# Reading the interface between a nanobody and ClpS

The target is the Clp protease adaptor ClpS from Bacteroidota: MATFIQNSIRDYEDPKRKYEEDVLVLDEVDDVYKLILHNDDIHTFDEVINALIEICNHDLLQAEQCTMLVHYKGKCTVKTGSMDLLKPMHEKLIARSLTSEIV

The starting nanobody, numbered sequentially along its chain, is: QVQLQESGGGSVQAGGSLTLSCAASGYTENPSYMGWFRQAPGKENEGVAAIFTRSGSPTYADSVKGRFTISRDNAKDTVYLRMNSLKPEDTAIYYCASYTLRLSYGGSEVYWGQGTQVTVSS

All structures and binding outcomes described here are computed predictions, not measurements.

## Around Thr44 and Asp46 of ClpS

The first mutant is R102L, in the nanobody's CDR3. Arg102 lies against target Thr44 and hydrogen-bonds to the backbone of target Ile42, while its own backbone bonds to target His71. The modelled interface deteriorates sharply. Leucine keeps the Thr44 and His71 contacts but cannot make the bond to Ile42, a likely cause of the loss, although contacts also shift elsewhere.

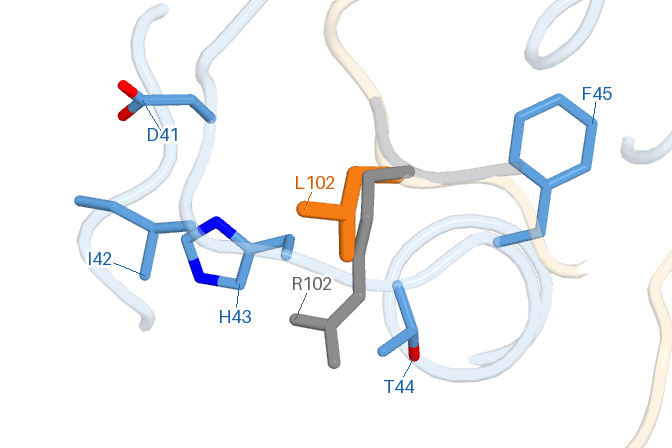
R102L, with the old side chain in gray, the new one in orange and target residues Asp41 to Phe45 in blue. The close-ups each come from a single predicted structure, whose polar contacts are dashed; the text goes by what most predictions agree on, which may be fewer bonds.

R54K changes a CDR2 arginine that forms a salt bridge with target Asp46, hydrogen-bonds to Asn50, rests on Ile49 and Leu60, and bonds through its backbone to Glu64. The deterioration is severe, and the nanobody can no longer be placed reliably. Lysine preserves the charge, so the site probably depends on arginine's reach and broad, hydrogen-bonding guanidinium group.

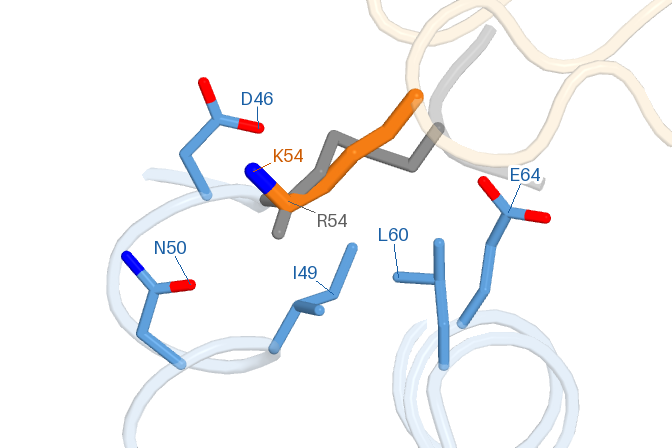
R54K among target Asp46, Ile49, Asn50, Leu60 and Glu64.

In CDR1, E29D shortens a glutamate that touches target Thr44. Here the modelled interface deteriorates. Aspartate finds no lasting contact, and binder Arg102 loses its bond to target Ile42, so the cost may be partly indirect.

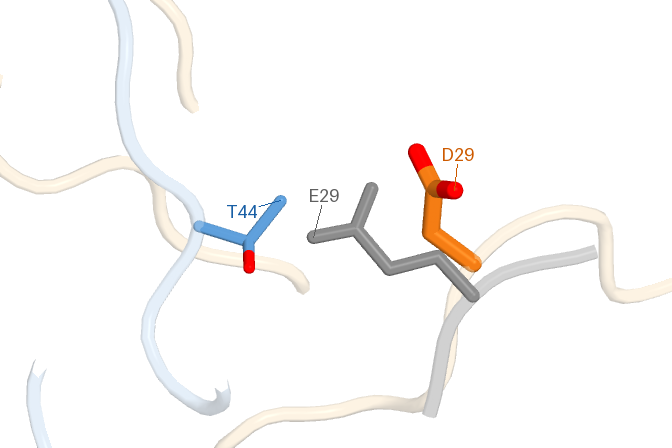
E29D beside target Thr44.

## CDR3 and the target's Met68 patch

Y105P replaces a CDR3 tyrosine that leans on target His71 and Tyr72. The modelled interface improves, and this mutant succeeds the starting design as the running best. Proline retains only the His71 contact, while binder Ser104 settles against target Asp40. Proline's restricted backbone may hold the loop in a shape that suits this surface.

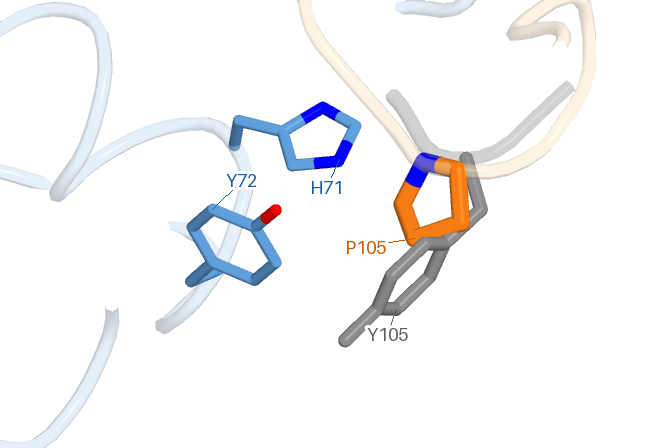
Y105P with target His71 and Tyr72.

F52Q puts an amide in place of a CDR2 ring that contacts target Ile5, Glu64 and Met68. A large deterioration follows, leaving the nanobody's position uncertain. Glutamine is flexible and polar, and presumably covers the nonpolar Ile5 and Met68 less well than phenylalanine.

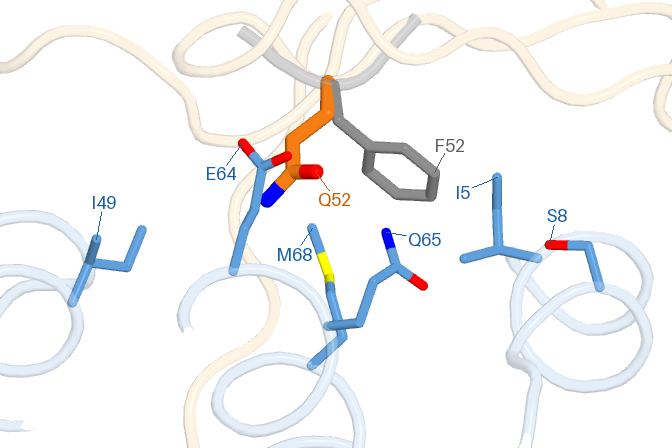
F52Q, superimposed on the earlier design's pose, near target Ile5, Glu64 and Met68.

Next comes L103N. This CDR3 leucine nestles among target Asn39, Asp40, Val48 and Val70, its backbone paired with those of Asp40 and His43. The modelled interface deteriorates greatly, and no dependable arrangement emerges. Asparagine is similar in size, which suggests that the trouble is a polar group beside the target's valines.

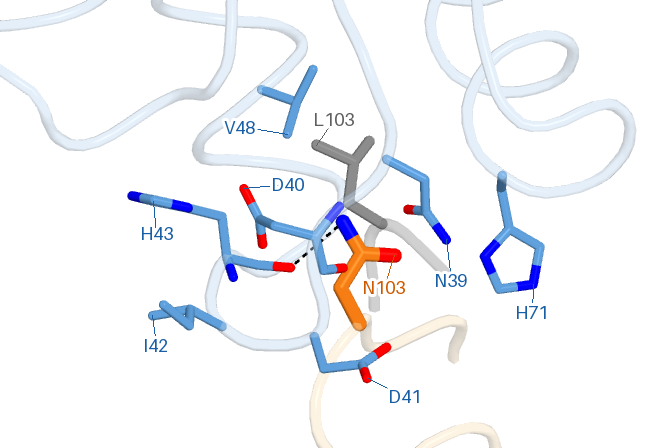
L103N with target Asn39, Asp40, His43 and Val48.

Y33V/R102G alters two loops. In CDR1, Tyr33 touches target Ile5, Met68 and Tyr72 and hydrogen-bonds to the last, while Arg102 meets target Asp41, Ile42, Thr44 and His71. The pair brings a steep deterioration, with no trustworthy placement. Stripping away the arginine side chain is a plausible cause, but the replacements cannot be separated.

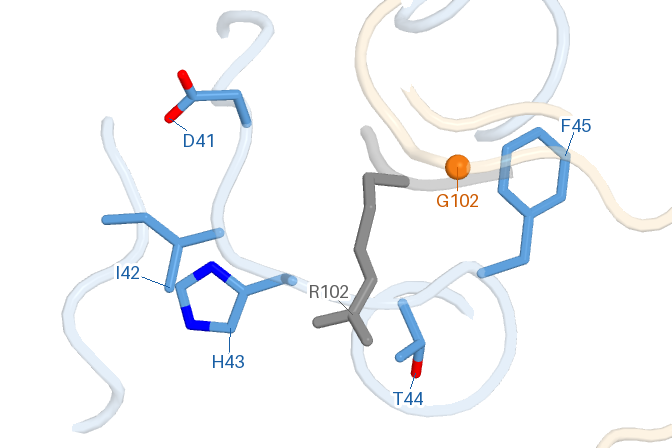
The R102G replacement beside target residues Asp41 to Phe45.

L103R returns to the leucine lodged against target Val48 and Val70. The modelled interface deteriorates badly, becoming too uncertain for contacts to be read. Together with the asparagine mutant, this points to a pocket that prefers a compact hydrocarbon to a polar or charged group.

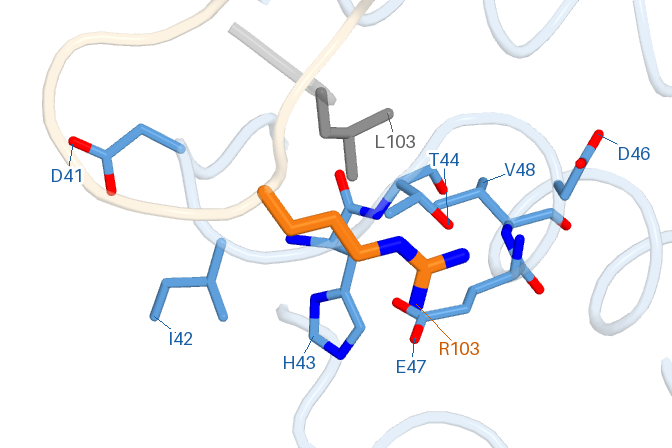
L103R, overlaid on the earlier design's pose, near target His43, Asp46, Glu47 and Val48.

## The target's Asp41 loop and the CDR1 side

G106R adds a long, positive side chain to CDR3 where glycine only grazes target Asp41. With it the modelled interface improves, and the running best becomes Y105P/G106R. Arg106 lies along Asp41 and forms a salt bridge with it, which probably outweighs the lost packing between binder Ser104 and target Asp40.

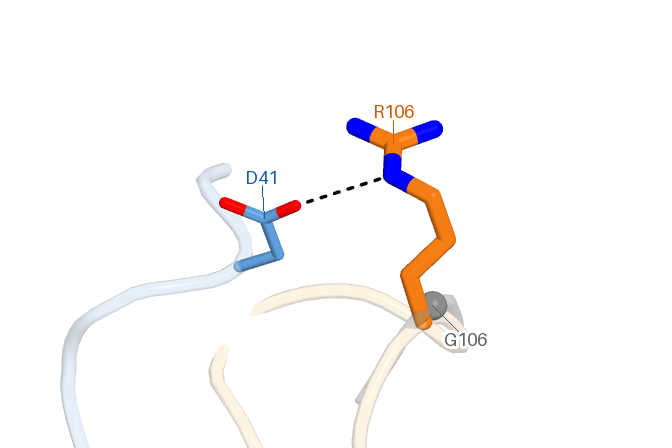
G106R next to target Asp41.

S32N enlarges a CDR1 serine that rests against target Phe45. The modelled interface is essentially unchanged, so serine stays. Asparagine touches the same ring, and shifts elsewhere may cancel out: the binder gains contacts with target Leu61 and Ile5 but gives up others with Thr44 and Tyr72.

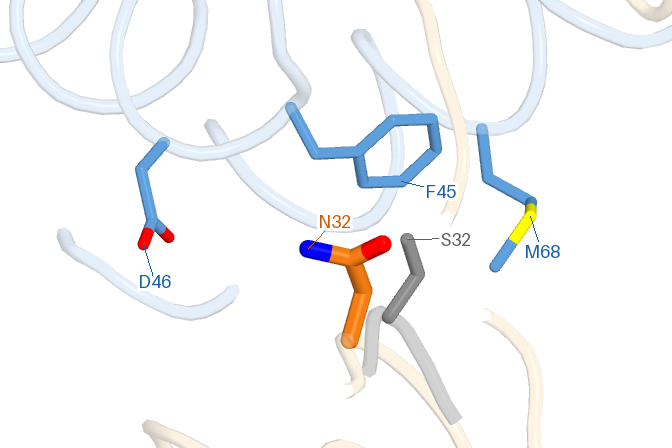
S32N with target Phe45, Asp46 and Met68.

Y33F/S104L removes two hydroxyls from the binder. That of Tyr33 bonds to target Tyr72, and that of Ser104, beside target Asn39, bonds to the backbone of Asp40. The modelled interface deteriorates heavily. Phe33 still meets target Ile5 and Met68, and Leu104 touches target Asn39 and Asp41, but the hydroxyl bonds vanish, as does the bond from binder Arg102 to target Ile42. These polar losses are the likely cause, though neither replacement is tested alone.

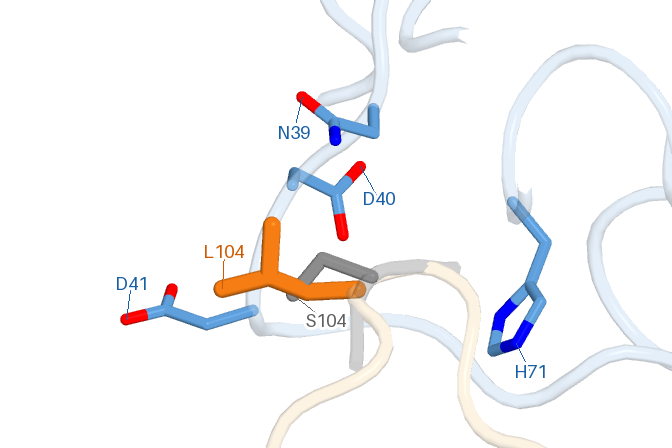
The S104L replacement with target Asn39, Asp40, Asp41 and His71.

F52V sets a small hydrophobic residue where the ring spans target Ile5, Glu64 and Met68. The result is a major deterioration, with no settled orientation for the nanobody. Since glutamine also fares poorly, the position seems to need the ring's breadth as well as its nonpolar character.

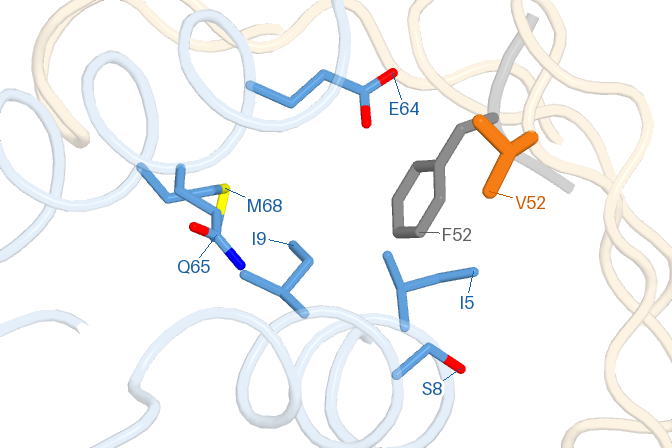
F52V near target Ile5, Glu64 and Met68.

Y33I/T100S replaces the tyrosine facing target Ile5, Met68 and Tyr72, along with a CDR3 threonine that has no persistent target contact. The modelled interface improves, and both replacements join the running best. Ile33 keeps Ile5 and Met68 but releases Tyr72, and Ser100 still lacks a stable partner. Among other shifts, binder Leu101 gains a backbone hydrogen bond with target Phe45. The loops may be seated better, though the credit could belong to either replacement.

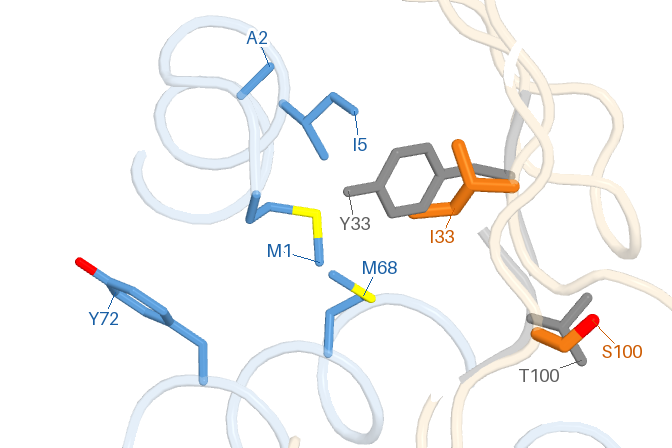
Y33I/T100S with target Met1, Ala2, Ile5, Met68 and Tyr72.

## Around His71 of ClpS

S108R lengthens a CDR3 serine that just brushes target His71. The modelled interface deteriorates. Arginine only skims target Ala2, His71 and Tyr72, while target Asp41 trades its packing with binder Arg102 for a hydrogen bond with binder Ser104. The added bulk may disturb the loop without earning a firm contact.

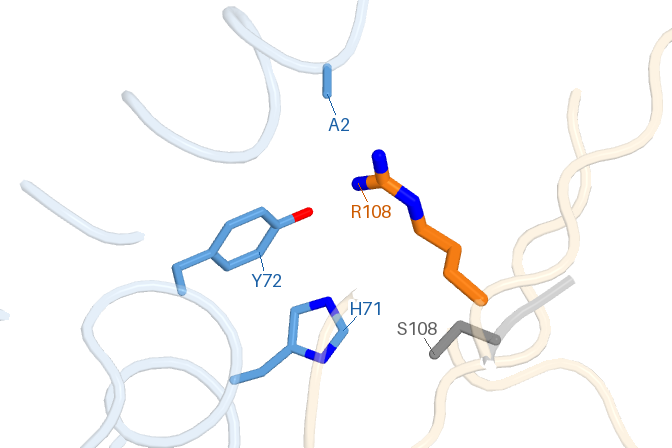
S108R near target Ala2, His71 and Tyr72.

I33V/R102F trims the isoleucine on target Ile5 and Met68 and exchanges the arginine bonded to target Ile42 for a ring. A strong deterioration results. Val33 no longer reaches Met68, and Phe102 lies against target Asp41, Ile42 and Thr44 without the side-chain hydrogen bond. Either loss could matter, and the second echoes R102L.

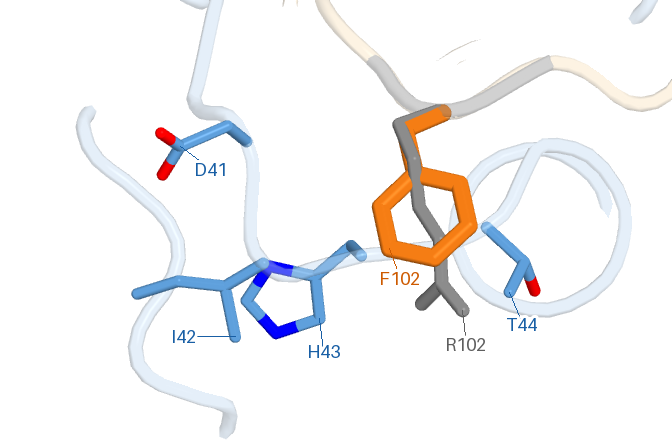
The R102F replacement beside target residues Asp41 to Thr44.

S108I puts a branched hydrocarbon in place of the serine at the fringe of target His71. The modelled interface deteriorates steeply. Isoleucine does make contact with His71, and binder Ser104 again bonds to target Asp41, while binder Ala50 parts from target Ile5. These contacts hardly explain so large a loss, but both mutants at position 108 suggest that bulk is unwelcome.

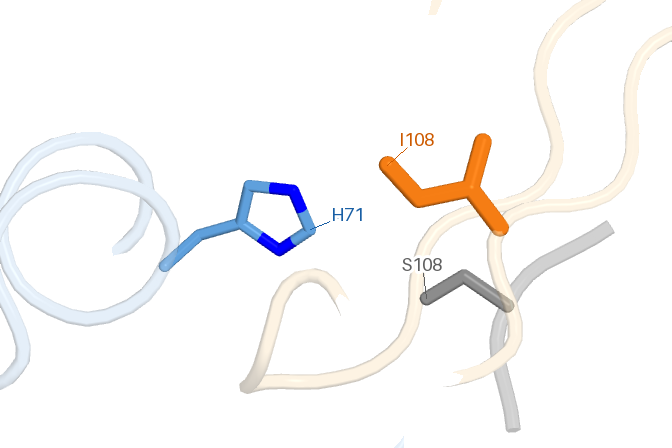
S108I with target His71.

L101W enlarges a CDR3 leucine that touches target Phe45 and His71 and shares a backbone hydrogen bond with Phe45. The outcome is a deterioration of the modelled interface. Tryptophan keeps all of these contacts and adds target Met68 and Tyr72, so the contacts offer no explanation, though the large ring may crowd the site.

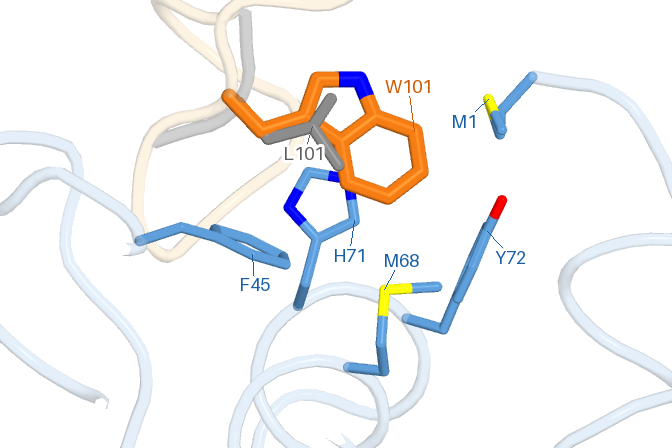
L101W among target Phe45, Met68, His71 and Tyr72.

T53N/R102P changes a CDR2 threonine in glancing contact with target Glu64, and the arginine that bonds to target Ile42 and His71. The modelled interface deteriorates drastically, leaving no credible placement. Proline has neither a guanidinium group nor a backbone NH to donate, which could account for this, though Asn53 may contribute.

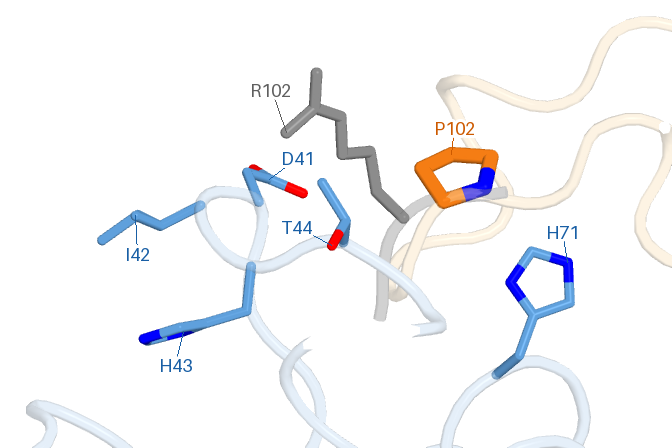
The R102P replacement with target residues Asp41 to Thr44 and His71.

## The interface as a whole

The best design overall is Y33I/T100S/Y105P/G106R, whose modelled interface is confidently predicted and greatly improved over the start: QVQLQESGGGSVQAGGSLTLSCAASGYTENPSIMGWFRQAPGKENEGVAAIFTRSGSPTYADSVKGRFTISRDNAKDTVYLRMNSLKPEDTAIYYCASYSLRLSPRGSEVYWGQGTQVTVSS

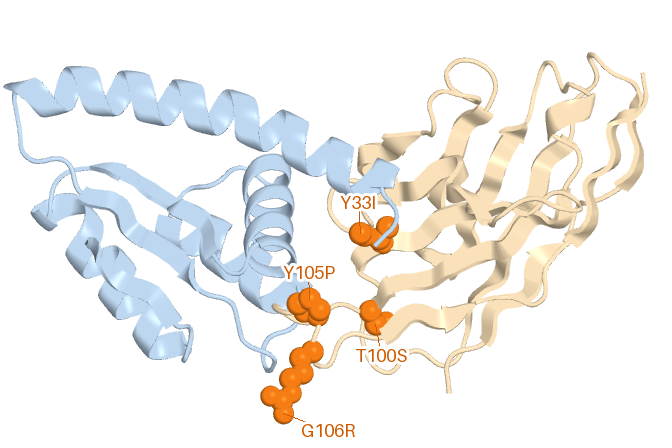
The final complex, with ClpS in pale blue, the nanobody in pale orange and the side chains that differ from the start as orange spheres.

The predictions favor a CDR3 that pairs its backbone with target Asp40, His43 and Phe45 and seats Leu103 against target Val48 and Val70. Around that anchor they prefer leucine to tryptophan at binder position 101, arginine at 102 for its bond to target Ile42, proline at 105, and probably serine at 104. Arginine at 106 suits the acidic target Asp41, although the final model retains that contact without a clear salt bridge.

In the other loops, they favor the broad ring of Phe52 on target Glu64 and Met68, and the guanidinium of Arg54 at target Asp46 and Asn50. Binder position 33 appears to need a nonpolar side chain that reaches both Ile5 and Met68 of the target, while its bond to Tyr72 is dispensable.

The predictions argue against polar or charged residues at binder position 103, smaller side chains at 52, lysine at 54, aspartate at 29, nonpolar replacements at 102, and extra bulk at 101 or 108, even where that bulk adds contacts.